# Designing a Minibinder Against the Coatomer Alpha Subunit C-Terminal Domain

## The target and its site

The target was the C-terminal domain of the coatomer alpha subunit, part of the COPI coat that shapes transport vesicles in cells.

Target sequence: MRNWQDGGGRSGLPAVNLQLSDLATRLQTCYHLTTSGKFNEAVEKLRQLLLSVPLLIVDSKQEMAEAQQLVDICREYLVGLLMEIARKDLPKVVENAKRNAEMAAYFTHCQLQPVHQILTLRTAVNLFFKLKQMKTCASFCKRLLELGPKAEVAAQIRKVLAVAEKEPNDTHELQYDEHNPFVVCSRKFKPLYRGKPQVKCPFCGASYSPDITGEICDVCQVAEVGRDATGLKICTIQSGR

The binder was a 72-residue minibinder, which served as the first baseline.

Starting design: MKNLSEKERERVLEMIGSDIFDLMFDVVKNGLSEEEVERKLREYAEKVKKYFDEDAEAYLTNRYEDLMQYGS

The two are predicted to dock like this:
Amino acid sequence: MRNWQDGGGRSGLPAVNLQLSDLATRLQTCYHLTTSGKFNEAVEKLRQLLLSVPLLIVDSKQEMAEAQQLVDICREYLVGLLMEIARKDLPKVVENAKRNAEMAAYFTHCQLQPVHQILTLRTAVNLFFKLKQMKTCASFCKRLLELGPKAEVAAQIRKVLAVAEKEPNDTHELQYDEHNPFVVCSRKFKPLYRGKPQVKCPFCGASYSPDITGEICDVCQVAEVGRDATGLKICTIQSGR
Amino acid sequence: MKNLSEKERERVLEMIGSDIFDLMFDVVKNGLSEEEVERKLREYAEKVKKYFDEDAEAYLTNRYEDLMQYGS
Repeated sequence: MRNWQDGGGRSGLPAVNLQLSDLATRLQTCYHLTTSGKFNEAVEKLRQLLLSVPLLIVDSKQEMAEAQQLVDICREYLVGLLMEIARKDLPKVVENAKRNAEMAAYFTHCQLQPVHQILTLRTAVNLFFKLKQMKTCASFCKRLLELGPKAEVAAQIRKVLAVAEKEPNDTHELQYDEHNPFVVCSRKFKPLYRGKPQVKCPFCGASYSPDITGEICDVCQVAEVGRDATGLKICTIQSGR
Repeated sequence: MKNLSEKERERVLEMIGSDIFDLMFDVVKNGLSEEEVERKLREYAEKVKKYFDEDAEAYLTNRYEDLMQYGS
């Protein structure tokens, strides 16, 4: 807290005693909630964390970059977890089998910590193996093994990979092109492939189809998609450091 | 599930996830009957029963059905 301690304090700067390390500690709690499968609780905590970032006072360009990284991490987890919650809420009927697999595949492309990447890939492997979507299943297996999972998990994945590679055929037409870079629309949970139009939340950076412009971001729940969010900018008090 | 420590909860969830994966693999590869699936779920539930206040078998069955969903 510096405004009231600094006789030269100025209006418009945050007055709370909040440090980047405090938010990093809270992020660890969010990781544990995610690992434990407490996704709704993780979403709640991640949103609180995300909304705390504009309250930071950073002293350097390095700290500014770290604060932005924290925003990006929160966004990636929130998009992924909101999508996973929505996937689990899909009616469990045959008509949703493709959609279910597609959303699980999209989750594997969220920029998560390796321990959570492994969890998303295990789910995708299971669903694609069940669907007999073997070419793509094998691709998930290879991505998973490259992350260096525990020996028991690696052995299980190698068993699936061996079966999938015997007849590596994809029989379902899914809206998933693993070789074409994309981001997920945070409301529709569909891929926005490179070169396709998209708009972003000005605060958290969540991506949307352009028809969402002007609506409230589903991720942060405070900024308008495709608009200016000047009041949510990270503040600095010691420029040039 | 009981109020476990964070580490215990993670370990229990990994044990369950591993068993559910093995069951899924057996079903897809070997075509297990519904009775065999139920028996294996009961068997796996016994391994973790002490970590649950209530019906561990129902929990594992739900996890399996979420994984296998739309299959029958």

Both the structures and the verdicts on binding came from computation, not from experiment.

The starting design met the target mainly through its helices 1 and 3. Early in helix 1, binder residues lay near the target's His32, Thr35, Ser36 and Lys38. Further along, they faced a surface that mixed nonpolar residues (Phe129, Val160, Val163) with polar and charged ones (Asn126, Gln156, Lys159). Helix 3 ran beside the target's Lys92, Asn100 and Lys130.

Each variant was built on the current baseline and replaced it only if predicted to bind better.

## The first half of helix 1

The first variant was p.Arg9Leu/p.Leu13Ile. Binder Arg9 had hydrogen-bonded to the backbone of the target's Ser36 and sat close to Lys38, another positive charge. Leu13 had rested on Ser36. The variant was predicted to bind better and became the baseline. Leu9 now lay against the target's His32, Thr35 and Ser36, and Ile13 against Thr35, while binder Glu14 exchanged a salt bridge with Arg122 for one with Lys150. Relief of the like charges near Lys38 may have helped, though the two changes were not tested apart.

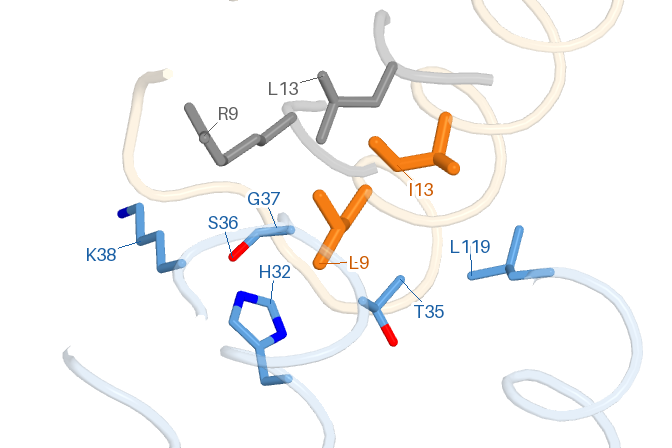
p.Arg9Leu/p.Leu13Ile is shown near the target's His32, Thr35, Ser36 and Lys38, with old side chains gray, new ones orange and target residues blue. Each close-up shows one of several predicted models, with close polar atoms joined by dashes; the text counts only contacts that most of the models share.

Next came p.Glu14Pro/p.Met24Phe. Glu14 had paired with the target's Lys150, and Met24 had covered Asn126 and Phe129. By the model, this variant was far less likely to bind, so the baseline stood. Pro14 made only slight contact with Arg122, and Phe24 touched Asn126 and Lys130 but no longer Phe129. Proline fits poorly inside a helix, which may explain part of the loss.

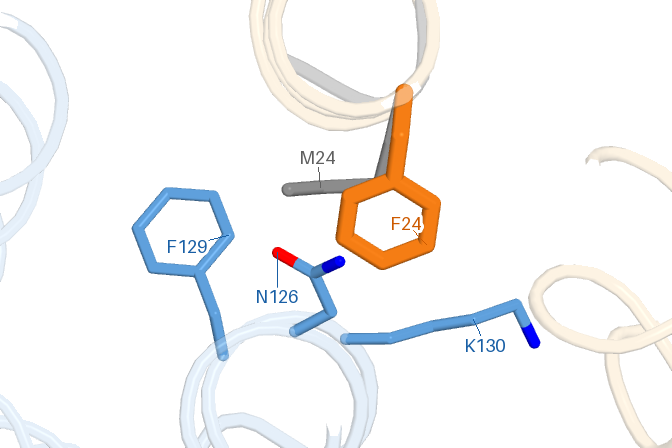
p.Met24Phe is shown beside the target's Asn126, Phe129 and Lys130.

The variant p.Glu6Asn/p.Leu9Asn returned to the start of the helix. Glu6 had made slight contact with the target's His32, while Leu9 had covered His32, Thr35 and Ser36. The pair was expected to be a weaker binder, and the baseline was kept. Asn6 hydrogen-bonded to His32 and Asn9 to Ser36, yet the nonpolar cover from Leu9 was gone. The new polar contacts probably did not repay that loss.

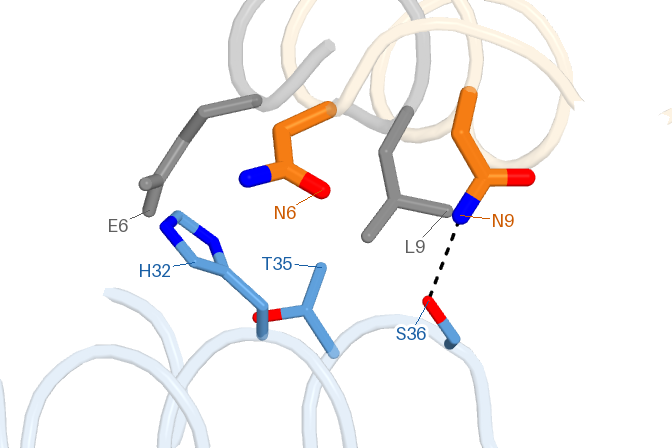
p.Glu6Asn/p.Leu9Asn is shown beside the target's His32, Thr35 and Ser36.

## The end of helix 3

Attention moved to p.Tyr70Trp/p.Ser72Asn. The Tyr70 side chain had hydrogen-bonded to the backbone of the target's Leu90 and Pro91 and lain against Lys92, Asn96, Ala97 and Asn100. Ser72 had no steady contact. The two changes together were predicted to boost binding, and they were carried forward. Trp70 covered Leu90, Lys92, Asn96, Ala97 and Asn100, with a backbone-to-backbone hydrogen bond to Val94; Asn72 made slight contact with Lys130. Tryptophan's larger aromatic surface is a likely contributor, but Asn72 was not isolated.

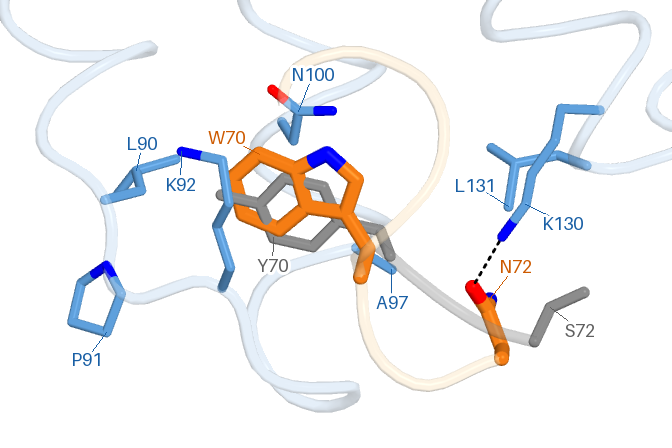
p.Tyr70Trp/p.Ser72Asn is shown beside the target's Leu90, Lys92, Ala97, Asn100 and Lys130.

The next variant, p.Leu9Arg/p.Val28Ala/p.Gln69Glu, spanned both helices. Leu9 had its contacts with His32, Thr35 and Ser36, Val28 touched the target's Phe129 and Lys130, and Gln69 lay at the edge of Lys92. The triple change was predicted to bind much more weakly, leaving the baseline as it was. The model found no dependable placement, so no new contacts could be read. Arg9 would have brought positive charge back toward Lys38, one possible reason.

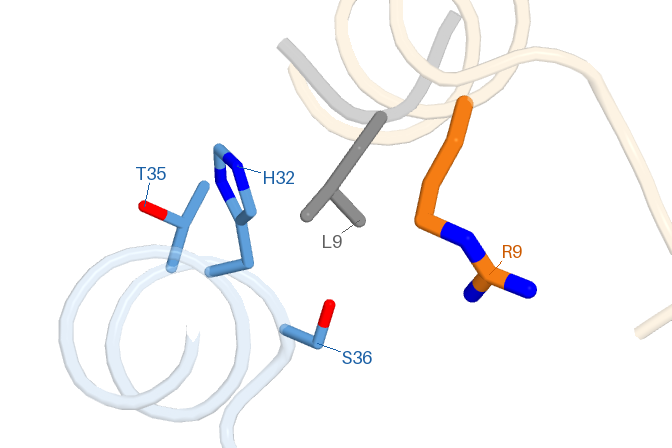
p.Leu9Arg is shown beside the target's His32, Thr35 and Ser36.

## The middle of helix 1

Position 21 was examined first with p.Phe21Trp/p.Asn72Gln. Phe21 had rested on the target's Gln156 and Val160, and Asn72 had only brushed Lys130. The variant was predicted to bind far worse and was set aside. Trp21 kept both contacts and added a hydrogen bond to Asn126, while Gln72 still only brushed Lys130. Elsewhere, binder Phe25 lost Val160 and Asp66 lost its salt bridge with Lys88. Tryptophan may have been too bulky here, though the contacts alone do not account for so large a drop.

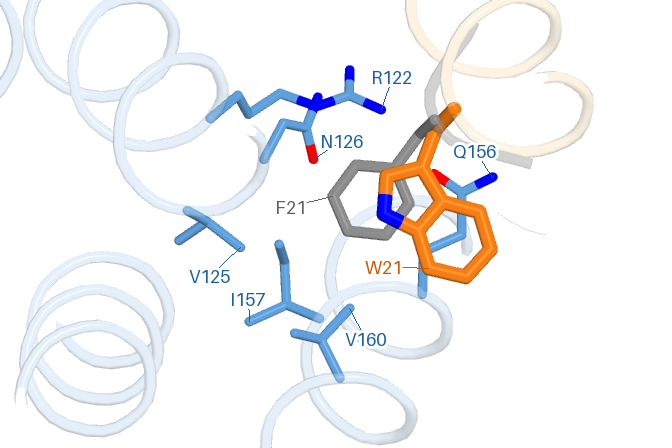
p.Phe21Trp is shown beside the target's Asn126, Gln156 and Val160.

In p.Glu14Arg/p.Phe21Leu, Glu14 gave up its salt bridge with the target's Lys150 and Phe21 its place on Gln156 and Val160. Binding was predicted to diminish sharply, and the baseline was unchanged. No reliable pose emerged. Leucine is smaller than phenylalanine and not aromatic, which may have mattered.

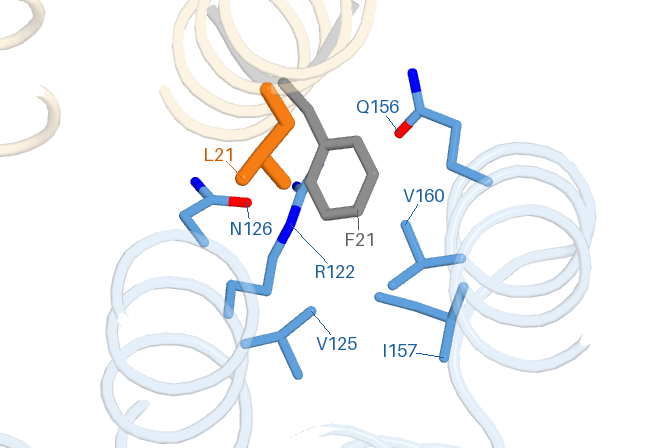
p.Phe21Leu, laid onto the earlier design's pose, is shown beside the target's Asn126, Gln156 and Val160.

With p.Phe21Thr/p.Leu67Ser, the same aromatic residue changed alongside Leu67, which had covered the target's Asn126 and Leu127. This too was expected to be a far weaker binder, so the baseline remained. Again the model could not place the binder with confidence. Both changes put small, polar side chains where nonpolar ones had been, a plausible cause.

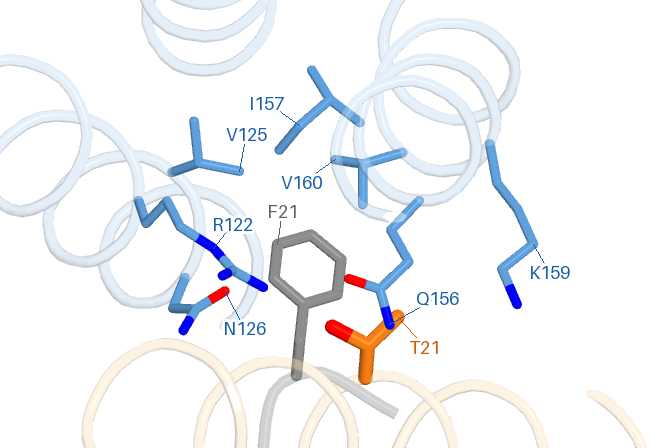
p.Phe21Thr, laid onto the earlier design's pose, is shown beside the target's Asn126, Gln156 and Val160.

## Contacts along both helices

The variant p.Leu9Arg/p.Trp70Tyr put the starting residues back at two positions. Leu9 had touched His32, Thr35 and Ser36; Trp70 had covered the stretch from Leu90 to Asn100. It was predicted to bind far worse, and both baseline residues were retained. Arg9 once more lay by the target's Lys38, while Tyr70 regained its side-chain hydrogen bonds to the backbone of Leu90 and Pro91 but lost the backbone link to Val94. The like charges at Lys38 offer one likely reason.

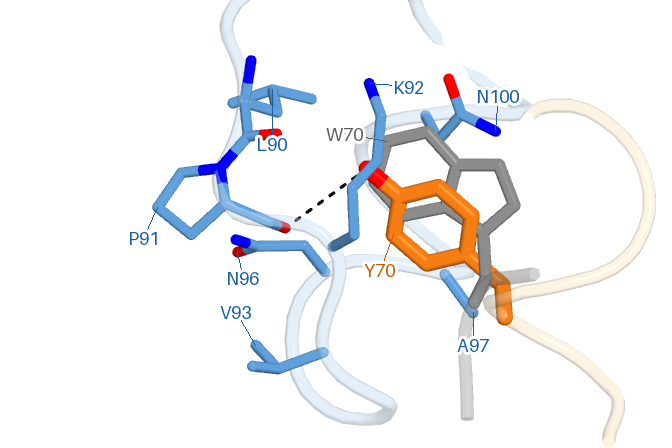
p.Trp70Tyr is shown beside the target's Leu90, Pro91, Lys92, Asn96 and Asn100.

In p.Glu6Asp/p.Phe25Lys, Glu6 had hydrogen-bonded to the target's His32, and Phe25 had sat among Phe129, Lys159, Val160 and Val163. The model rated the variant far less likely to bind, and the baseline held. It gave no trustworthy pose. Lys25 would have placed a positive charge among nonpolar residues and near Lys159, which probably hurt.

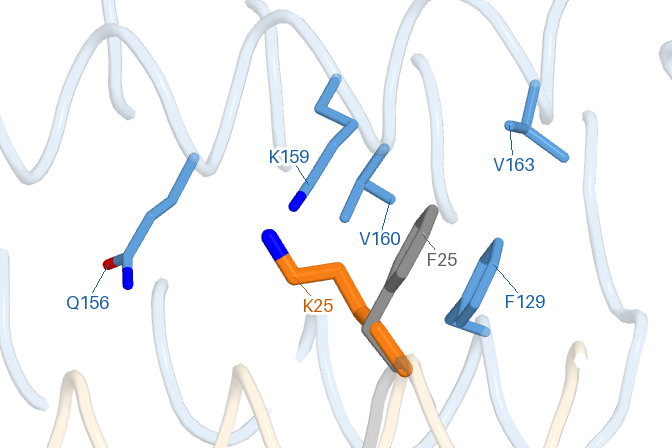
p.Phe25Lys, laid onto the earlier design's pose, is shown beside the target's Phe129, Lys159, Val160 and Val163.

Then came p.Met68Leu/p.Asn72Lys. Met68 had lain against the target's Lys130, which Asn72 also brushed. The variant was predicted to bind much more weakly and was not adopted. Neither Leu68 nor Lys72 held a steady contact, and binder Asp66 lost a salt bridge with Lys92. Like charge between Lys72 and the target's Lys130 may have contributed.

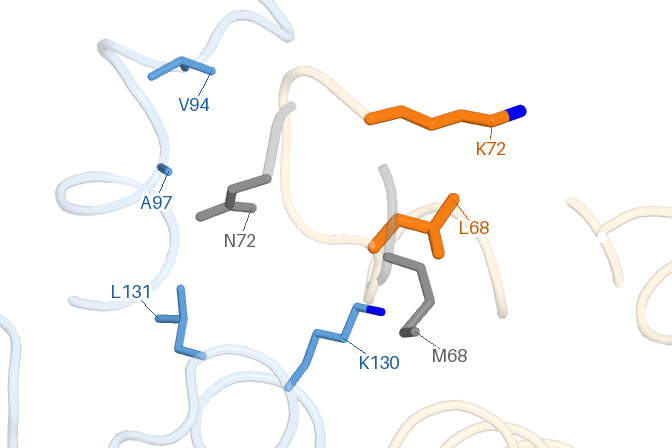
p.Met68Leu/p.Asn72Lys is shown near the target's Val94, Ala97 and Lys130.

## Helix 1 revisited

The variant p.Leu9Asp/p.Glu10Gln/p.Phe21Val altered two residues with contacts, Leu9 (His32, Thr35, Ser36) and Phe21 (Gln156, Val160), plus Glu10, which had none that lasted. It was expected to be a far weaker binder, and the baseline stayed. The binder shifted on the target: Asp9 and Gln10 held nothing steadily, and Val21 touched Asn126 instead. Valine's smaller, non-aromatic side chain may have filled the site poorly.

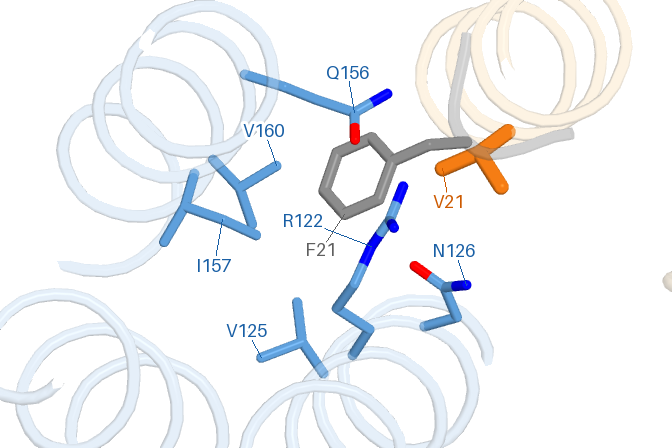
p.Phe21Val is shown beside the target's Asn126, Gln156 and Val160.

A gentler replacement followed in p.Glu10Leu/p.Phe21Tyr, with Glu10 still free of steady contacts and Phe21 on Gln156 and Val160. Even so, it was predicted to bind far worse, and the baseline was kept. Leu10 gained contact with the target's Thr35 and Val115, and Tyr21 kept both of Phe21's partners. These contacts do not explain the result; tyrosine's added hydroxyl may have been unwelcome.

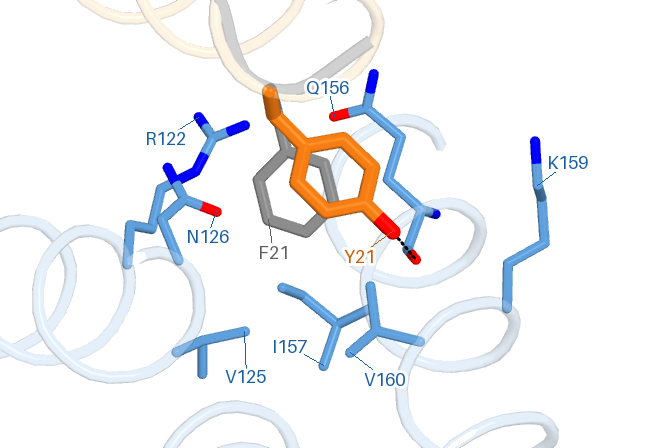
p.Phe21Tyr is shown beside the target's Asn126, Gln156 and Val160.

## Where helix 1 and helix 3 share the site

In p.Gly17Glu/p.Leu67Glu, Gly17 had made a backbone hydrogen bond to the target's Arg122, and Leu67 had covered Asn126 and Leu127. Binding was predicted to fall steeply, so neither change was kept. The pose shifted. Glu17 found no steady partner, while Glu67 hydrogen-bonded to Asn126. Binder Asp22 gained a salt bridge with Lys159, but Leu9 lost His32 and Thr35. Replacing a nonpolar side chain with a charged one at position 67 is a likely cost.

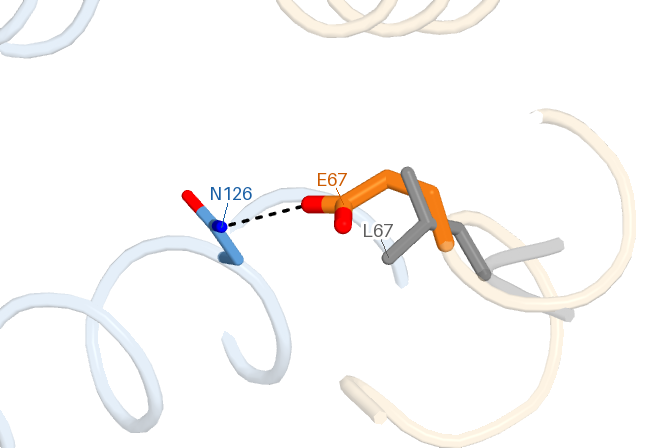
p.Leu67Glu is shown beside the target's Asn126, with the old binder laid onto the new pose.

The variant p.Met1Ser/p.Leu9Gln revisited the start of the chain. Met1 had grazed the target's Lys38, and Leu9 had covered His32, Thr35 and Ser36. It was predicted to bind worse, and the baseline did not change. Ser1 touched nothing steadily; Gln9 hydrogen-bonded to His32 and Lys38 but no longer covered Thr35 or Ser36. As with Asn9, polar contacts seemed a poor trade for nonpolar cover.

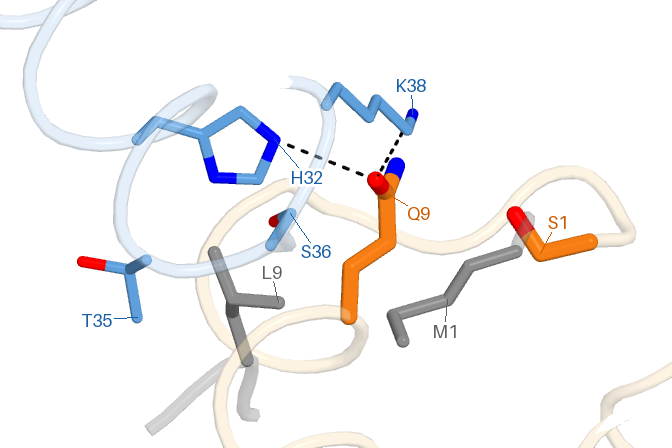
p.Met1Ser/p.Leu9Gln is shown beside the target's His32, Thr35, Ser36 and Lys38.

The variant p.Ile13Leu/p.Glu14Arg/p.Leu67Phe joined three positions. Ile13 had touched the target's Thr35 and Leu119, Glu14 had paired with Lys150, and Leu67 had covered Asn126 and Leu127. It was predicted to bind more tightly and became the new baseline. The pose shifted: Leu13 had no steady contact, Arg14 grazed Glu152, and Phe67 lay against Asn126. Leu9 lost His32 and Thr35, while Asp22 gained a salt bridge with Lys159. Phe67's larger aromatic surface may have helped, but the three changes cannot be separated.

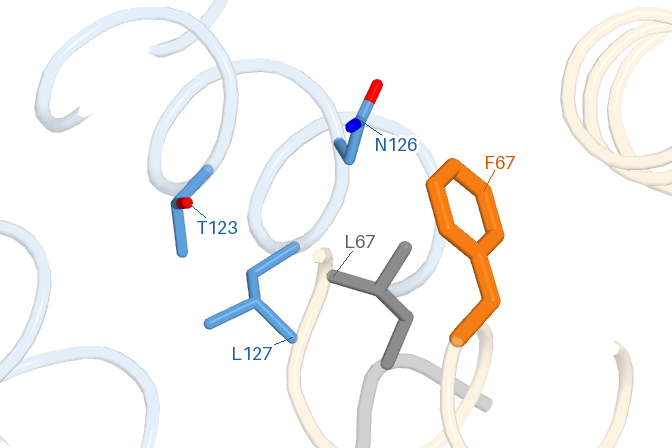
p.Leu67Phe is shown beside the target's Thr123, Asn126 and Leu127.

That last variant was the overall best, predicted to bind far more tightly than the starting design.

Final design: MKNLSEKELERVLRMIGSDIFDLMFDVVKNGLSEEEVERKLREYAEKVKKYFDEDAEAYLTNRYEDFMQWGN

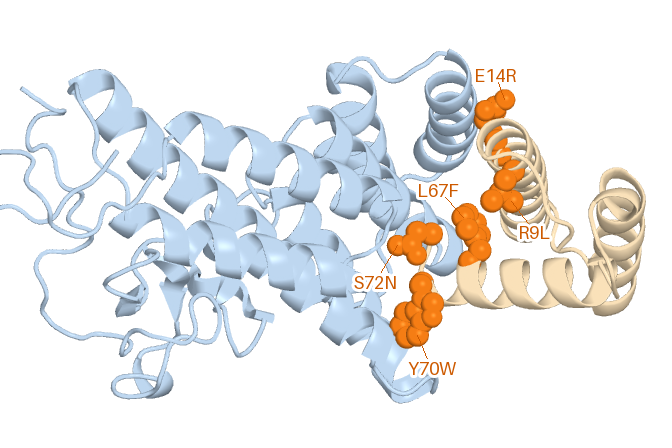
The whole final complex is shown with the target pale blue, the binder pale orange, and side chains that differ from the start as orange spheres.

## What this target wants from a binder

The predictions favored an aromatic, nonpolar core on helix 1. Phe21 met the target's Gln156 and Val160, and no replacement tried there (Trp, Tyr, Leu, Val or Thr) did well, although each was tested with another change. Phe25 filled the space around Phe129, Val160 and Val163; lysine there is best avoided.

On helix 3, the predictions favored broad aromatic side chains: Trp70 across Arg87 to Asn100, and Phe67 against Asn126. Serine and glutamate at position 67 appeared only in much weaker variants. Met68 beside Lys130 and Asn72, which reached Glu84, Lys88 and Thr123 in the final model, also seem worth keeping, with less certainty.

Acidic residues suited the target's lysines, as with Asp22 at Lys159 and Asp66 at Lys92. Extra positive charge near Lys38 or Lys130 looks risky. At position 9, leucine was favored over Arg, Asn, Asp and Gln, though its role is less clear after the final shift in pose. Position 14 disfavored proline; arginine was accepted there in the final combination, but not alongside Leu21.